The surface this nanobody covers is formed by helices, a strand and a short stretch of loop on its target, a KTSC domain-containing protein from Alphaproteobacteria. All structures and binding outcomes here come from computation, not measurement.

Target sequence: MTYVQSSALEQVSYDSDAQTLVATFRDSGRTYVYDDVPMEVYDGLLFADSLGAYFNTHIRDRFLYREI

Starting nanobody: EVQLQASGGGLVQAGGSLRLSCAASGRSFSSYVSAWFRQAPGKEREFVTAIGLSGGYSSYTDSVKGRFTISRDNAKNTVYLEMNSLKPEDTAVYYCATFRASTGMRVRVESTYNYWGQGTQVTVSS

This is the structural model for those sequences.
Amino acid sequence: MTYVQSSALEQVSYDSDAQTLVATFRDSGRTYVYDDVPMEVYDGLLFADSLGAYFNTHIRDRFLYREI
Amino acid sequence: EVQLQASGGGLVQAGGSLRLSCAASGRSFSSYVSAWFRQAPGKEREFVTAIGLSGGYSSYTDSVKGRFTISRDNAKNTVYLEMNSLKPEDTAVYYCATFRASTGMRVRVESTYNYWGQGTQVTVSS
Repeated sequence: MTYVQSSALEQVSYDSDAQTLVATFRDSGRTYVYDDVPMEVYDGLLFADSLGAYFNTHIRDRFLYREI
Repeated sequence: EVQLQASGGGLVQAGGSLRLSCAASGRSFSSYVSAWFRQAPGKEREFVTAIGLSGGYSSYTDSVKGRFTISRDNAKNTVYLEMNSLKPEDTAVYYCATFRASTGMRVRVESTYNYWGQGTQVTVSS
């Protein structure tokens, strides 16, 4: 589990075998599991200058998810 | 544990090309960011390039953009560096390095990388 420097994201982790991304949001404290996130999308997050901006553009509304 | 073996260095004339390989053993490489660093005589080791897990994202230091290409083959657990249009200032020992992917880590920073190969010498004659 990885803590990130972002106003929107508190924590992000990724399971490449399951292709699931888990994100915890700083302001709500809520945690979501995003399904079927390709490794390439996670790579973009790893290389992004702004983790929050990348997440909002490429992940947030692009994959099915559930709150946990 | 990951063990890295760099190879493919040698002596080449300016304008020439070389291909370096970095083979990983011990574990699958697919969850690791991989990079090349280099150290010229009398200088600190510097970042050259890094590649993400899928090979879709890469980063390059400015002095090698357009001339060097990093790639990976996860089935072979190997990372490659194609070096074209080589210049004498590219002369250095080239090191491959990896770390298990984690957000918030700086891919250009030497201390991010946990596993290092022994290095391979590249010498570019004028």

Residues are numbered sequentially along each chain, without an antibody numbering scheme. Every substitution is in the binder, and each design is compared with the baseline, the best design so far. The first baseline is the starting nanobody, which the model cannot place reliably on the target.

## Positions 30 and 55

What do S30H in CDR1 and G55M in CDR2 do for the starting nanobody? Predicted binding is essentially unchanged. The binder still finds no dependable position, so there are no contacts to compare, and the baseline stays.

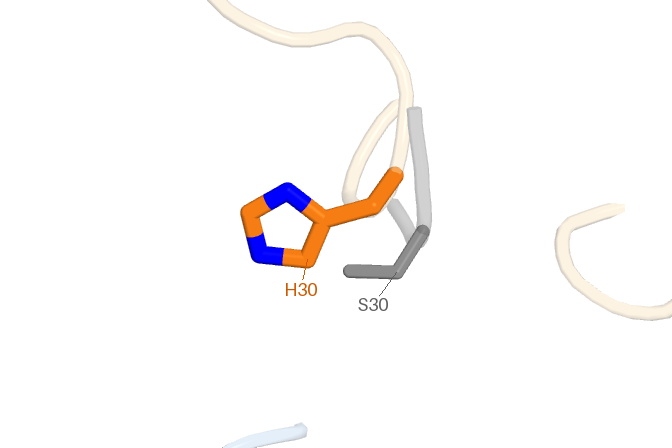
S30H is shown with no target residue near enough to draw; close-ups use gray for the old side chain, orange for the new and blue for target residues. Dashes in these pictures mark polar contacts in a single prediction; some don't hold up in repeat predictions, and the text doesn't count them.

## Positions 56 and 58

What happens with G56K and S58A, both in CDR2? Predicted affinity is higher, and both substitutions enter the baseline. The binder now has a defined pose, with Lys56 forming a salt bridge to the target's Glu40 and Ala58 grazing the target's Phe47. The charge pair is the likelier contributor, though the two changes are not tested apart.

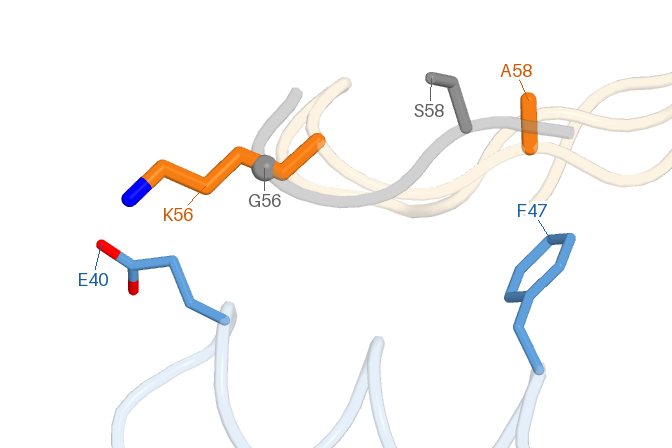
G56K and S58A are shown with target residues Glu40 and Phe47.

## Positions 53 and 54

How does CDR2 respond to L53F and S54R? By the model, this design is less likely to bind, and it is set aside. In the baseline, Leu53 lies against the target's Tyr14, Met39 and Asp43, and both Leu53 and Ser54 hydrogen-bond to that aspartate. With the larger side chains the pose becomes uncertain, perhaps because they crowd this close approach.

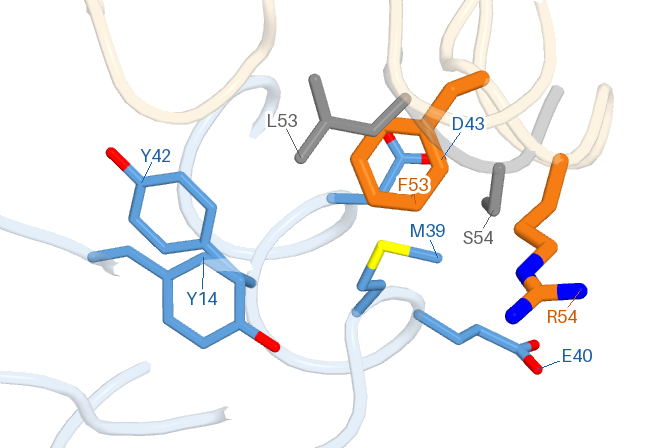
L53F and S54R are shown with target residues Tyr14, Met39, Glu40, Tyr42 and Asp43.

## Positions 102 and 105

What follows from S102D and M105R in CDR3? Predicted binding is stronger, and the pair is carried forward. Met105 rests on a largely hydrophobic target patch including Val4, Tyr42, Leu45, Leu46 and Leu51, whereas Arg105 only brushes Leu46. In exchange, Asp102 and Gly104 gain backbone-to-backbone hydrogen bonds with the target's Tyr14 and Val12, respectively. Pairing with the target's strand seems to outweigh the lost packing.

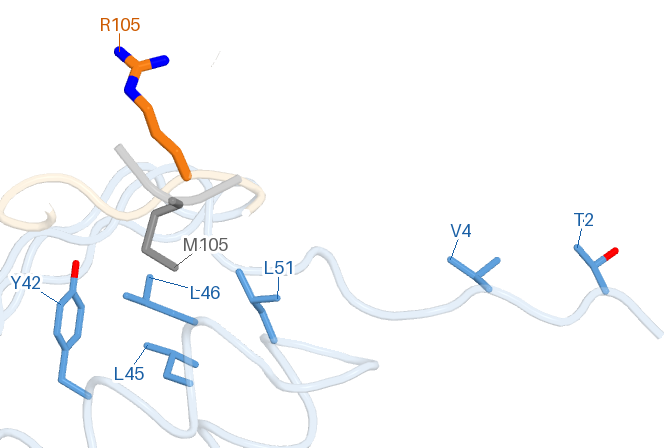
M105R is shown with target residues including Val4, Tyr42, Leu45, Leu46 and Leu51.

## Positions 30 and 59

How do S30D in CDR1 and S59N in CDR2 fare? Predicted affinity is lower, so neither is kept. Asp30 skims the target's Met39 and Asn59 sits against the target's Phe47, just as the serines do. The contacts do not explain the decline.

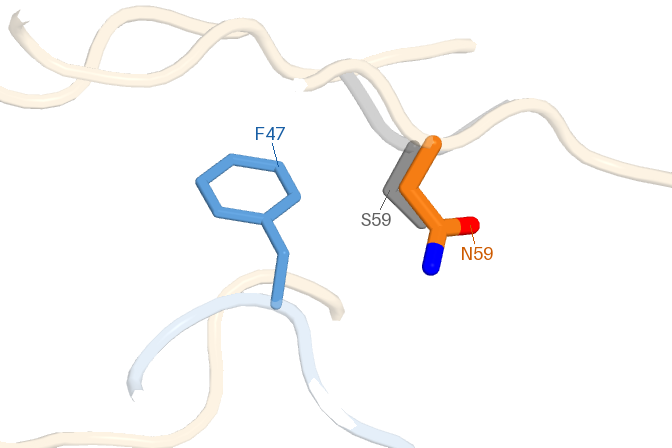
S59N is shown with the target's Phe47.

## Positions 57 and 107

What about Y57N in CDR2 with V107F in CDR3? This design is expected to be a much weaker binder and is dropped. The baseline's Tyr57 covers the target's Glu40, Asp43, Gly44 and Phe47, while Val107 also meets Phe47. The variant cannot be placed reliably. Asparagine may offer too little surface to replace the ring, or phenylalanine may be too bulky.

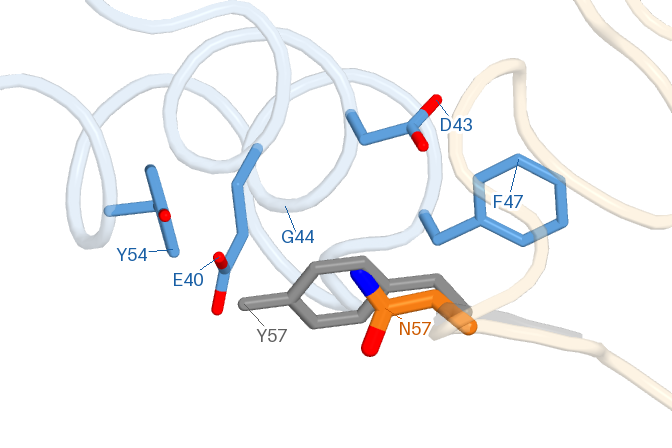
Y57N, laid onto the earlier design's pose, is shown with target residues Glu40, Asp43, Gly44, Phe47 and Tyr54.

## Positions 52 and 53

What comes of G52R and L53Y in CDR2? Predicted binding is far weaker, and the baseline stands. The binder's Gly52 lies just within reach of the target's Asp43 and Phe47, and Leu53 contacts Met39 and Asp43 on the same helix. The variant has no dependable pose, which suggests little spare room at one or both positions.

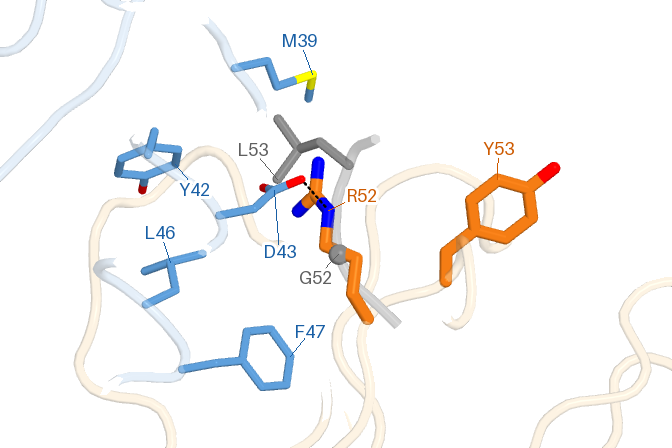
G52R and L53Y are shown with target residues Met39, Tyr42, Asp43, Leu46 and Phe47.

## Positions 104 and 107

How does CDR3 take G104S and V107Y? The model rates this design less likely to bind, and it is not kept. Gly104 makes backbone hydrogen bonds to the target's Val12 and Tyr42, but Ser104 merely grazes the target's Leu46. Asp102 also loses its bond to the target's Tyr14. Tyr107 keeps valine's contact with the target's Phe47 and Arg105 settles onto Leu46, apparently too little to offset the lost strand pairing.

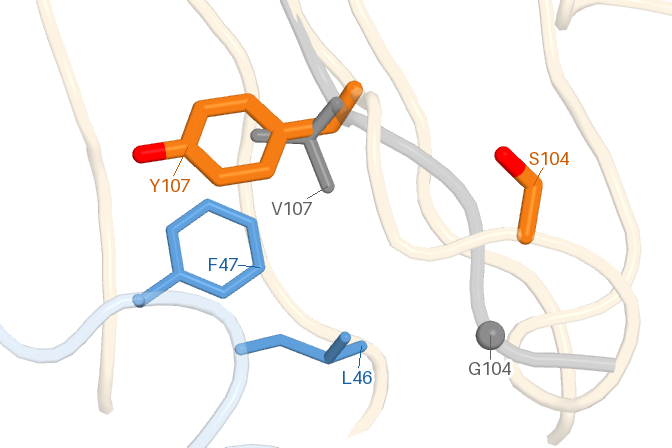
G104S and V107Y are shown with target residues Leu46 and Phe47, the old binder laid onto the new pose.

## Positions 52 and 55

What is the effect of G52L and G55L in CDR2? Predicted affinity is much lower, leaving the baseline in place. Both glycines lightly touch the target's Asp43, and with leucines the pose is no longer trustworthy. Glycine allows close approaches and tight turns, either of which this loop may need.

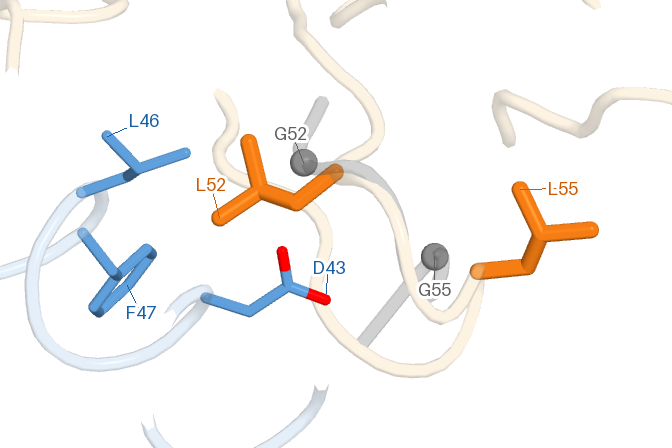
G52L and G55L are shown with target residues Asp43, Leu46 and Phe47.

## Positions 31 and 51

What changes with S31Y in CDR1 and I51V in CDR2? Predicted binding stays about level, and the baseline is retained. Tyr31 makes fuller contact than serine with the target's Ser16 and adds a hydrogen bond to the target's Asp17. Val51, like isoleucine, only skims the target's Phe47. Extra contacts at the rim evidently need not bring a net gain.

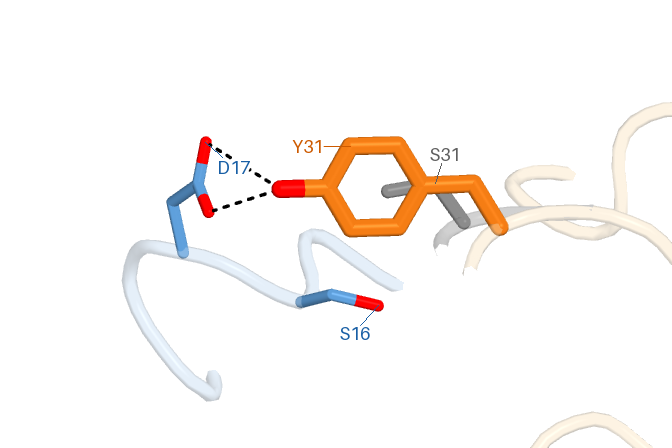
S31Y is shown with target residues Ser16 and Asp17.

## Positions 50 and 59

Where do A50I and S59Y, both in CDR2, lead? The result is expected to be a weaker binder and is discarded. Both positions still touch the target's Phe47, but the pose shifts. Leu53 trades the target's Asp43 for Tyr14, and Ser54 gains contact with the target's Met39 and Glu40. Meanwhile, Ala101 and Gly104 lose backbone bonds to the target's Tyr42 and Val12, respectively. Added bulk around Phe47 may lever CDR3 out of place.

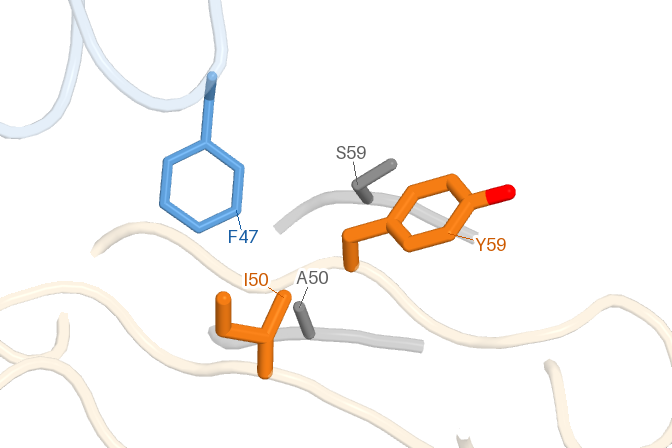
A50I and S59Y are shown with the target's Phe47.

## Positions 54 and 104

What do S54V in CDR2 and G104I in CDR3 bring? Predicted affinity is far higher, and both join the baseline. Val54 gives up one of serine's hydrogen bonds to the target's Asp43 but keeps the backbone one, and leans on the target's Met39 and Glu40. Ile104 loses glycine's bond to the target's Tyr42, keeps the one to Val12, and fills the patch of Val4, Val12, Tyr42, Leu45, Leu46 and Leu51. The binder's Leu53 and Ala101 also gain contact with Leu46. Burying hydrophobic surface while staying paired with the strand probably explains the gain, though each substitution's share is unknown.

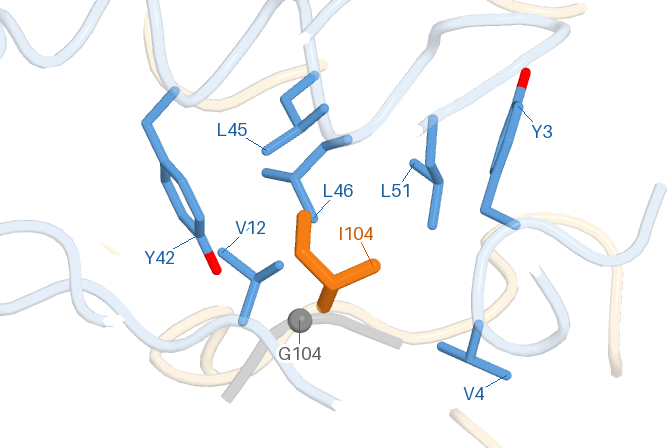
G104I is shown with target residues including Val4, Val12, Tyr42, Leu45, Leu46 and Leu51.

## Positions 31 and 104

How do S31T in CDR1 and I104Y in CDR3 compare? By the model, this design is more likely to bind, and it becomes the baseline. Thr31 replaces a hydrogen bond to the target's Ser16 with light touches on Ser16 and Met39. Tyr104 covers less of the target patch than isoleucine, retaining Val12, Leu46 and Leu51, but it keeps the strand bond and restores the backbone bond to Tyr42. That bond may help, yet Val54 and Ala101 each lose some packing, so the contacts explain the gain only partly.

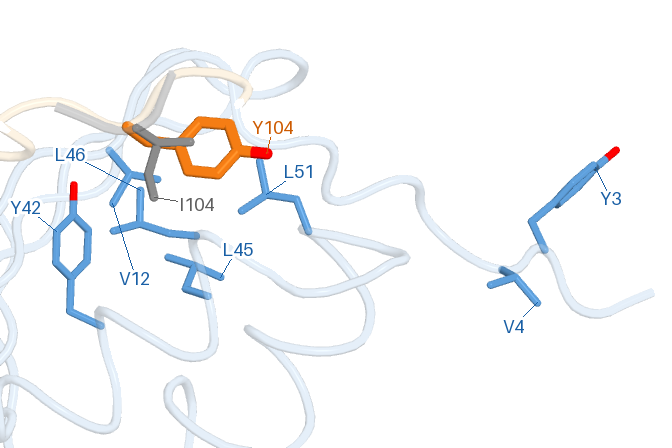
I104Y is shown with target residues including Val12, Tyr42, Leu46 and Leu51.

## Positions 33 and 58

What results from V33T in CDR1 and A58N in CDR2? Predicted binding is weaker, so both are left behind. Before and after, position 33 rests on the target's Phe47 and position 58 grazes it. The contacts reveal no cause, although more polar side chains may suit an aromatic neighbor less well.

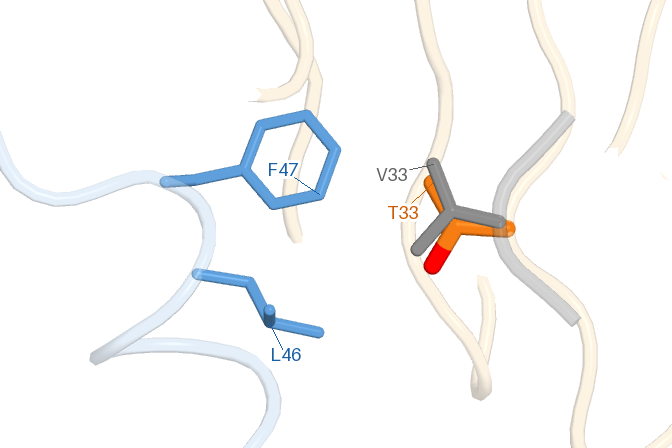
V33T is shown with target residues Leu46 and Phe47.

## Positions 33 and 107

And V33L in CDR1 with V107D in CDR3? Predicted affinity is much lower, and the pair is rejected. Both valines sit against the target's Phe47. Leu33 keeps that contact and reaches the target's Leu46, while Asp107 only brushes the two. A charge beside these hydrophobic residues is the likelier cost, though crowding by leucine cannot be excluded.

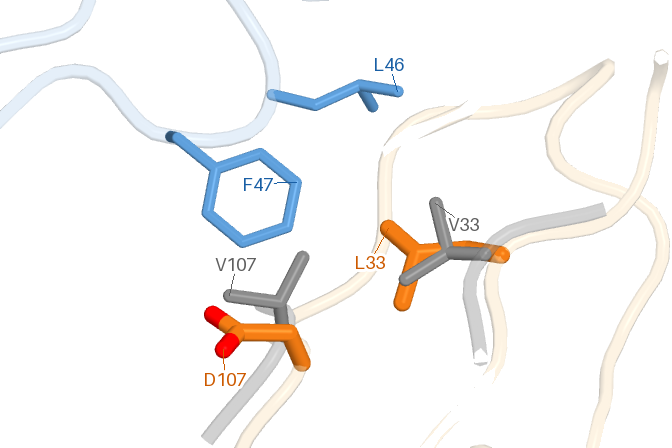
V33L and V107D are shown with target residues Leu46 and Phe47.

## Positions 52 and 103

What happens when G52L in CDR2 accompanies T103D in CDR3? This design is expected to be a far weaker binder, and the baseline holds. Gly52 lightly touches the target's Asp43 and Phe47, and Thr103 skims the target's Val12, Ser13 and Tyr42, but the variant cannot be placed with confidence. Every replacement of the binder's Gly52 has gone this way, which points to that position without clearing Asp103.

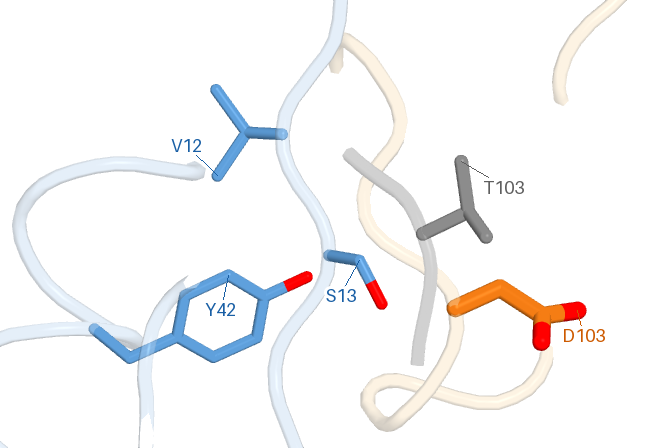
T103D is shown with target residues Val12, Ser13 and Tyr42.

## Positions 101 and 104

What do A101G and Y104F do in CDR3? Predicted binding is weaker, and neither is adopted. Both positions keep their backbone bonds, Phe104 adds contact with the target's Leu45, and Val54 gains packing against the target's Asp43. The contacts give no reason for the drop, which might reflect a more flexible loop or the missing hydroxyl.

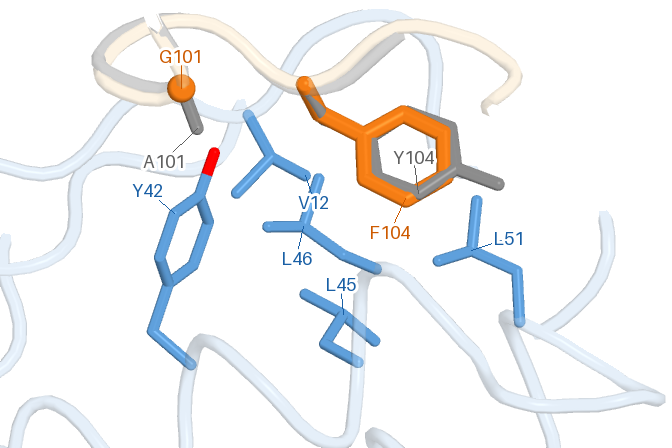
Y104F and A101G are shown with target residues Val12, Tyr42, Leu45, Leu46 and Leu51.

## What the target wants

The best design carries S31T, S54V, G56K, S58A, S102D, G104Y and M105R. It has a confidently modelled interface and far higher predicted affinity than the start.

Final nanobody: EVQLQASGGGLVQAGGSLRLSCAASGRSFSTYVSAWFRQAPGKEREFVTAIGLVGKYASYTDSVKGRFTISRDNAKNTVYLEMNSLKPEDTAVYYCATFRADTYRRVRVESTYNYWGQGTQVTVSS

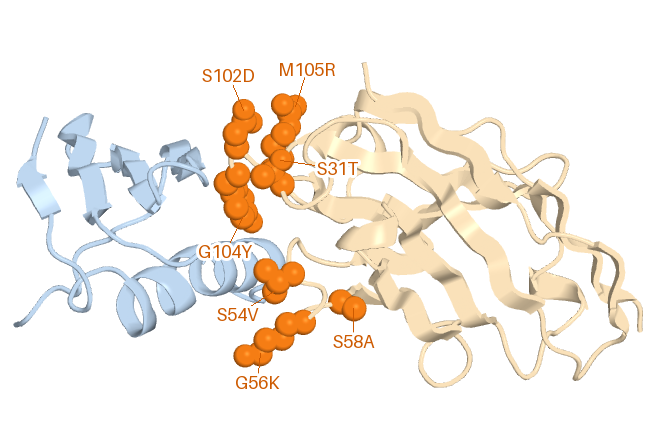
The final complex is shown with the target pale blue, the binder pale orange and side chains that differ from the start as orange spheres.

In CDR3, the predictions favor backbone bonds from Asp102 and Tyr104 to the target's strand at Tyr14 and Val12, and from Ala101 and Tyr104 to the target's Tyr42. Position 104 does best with a large side chain, tyrosine or isoleucine, covering the target's Val12, Leu46 and Leu51.

In CDR2, they favor aliphatic residues at 53 and 54, lying on the target's Met39 with their backbones bonded to Asp43. Beside these, Lys56 pairs with the target's Glu40 and Tyr57 lies along the helix. The target's Phe47 is best surrounded by that ring and the compact Val33, Ala50, Ser59 and Val107.

Because substitutions come in pairs, the cautions are inferences. The predictions argue against replacing the binder's Gly52 or Tyr57, placing an aromatic ring at 53, adding bulk or charge around the target's Phe47, and disturbing CDR3's pairing with the strand.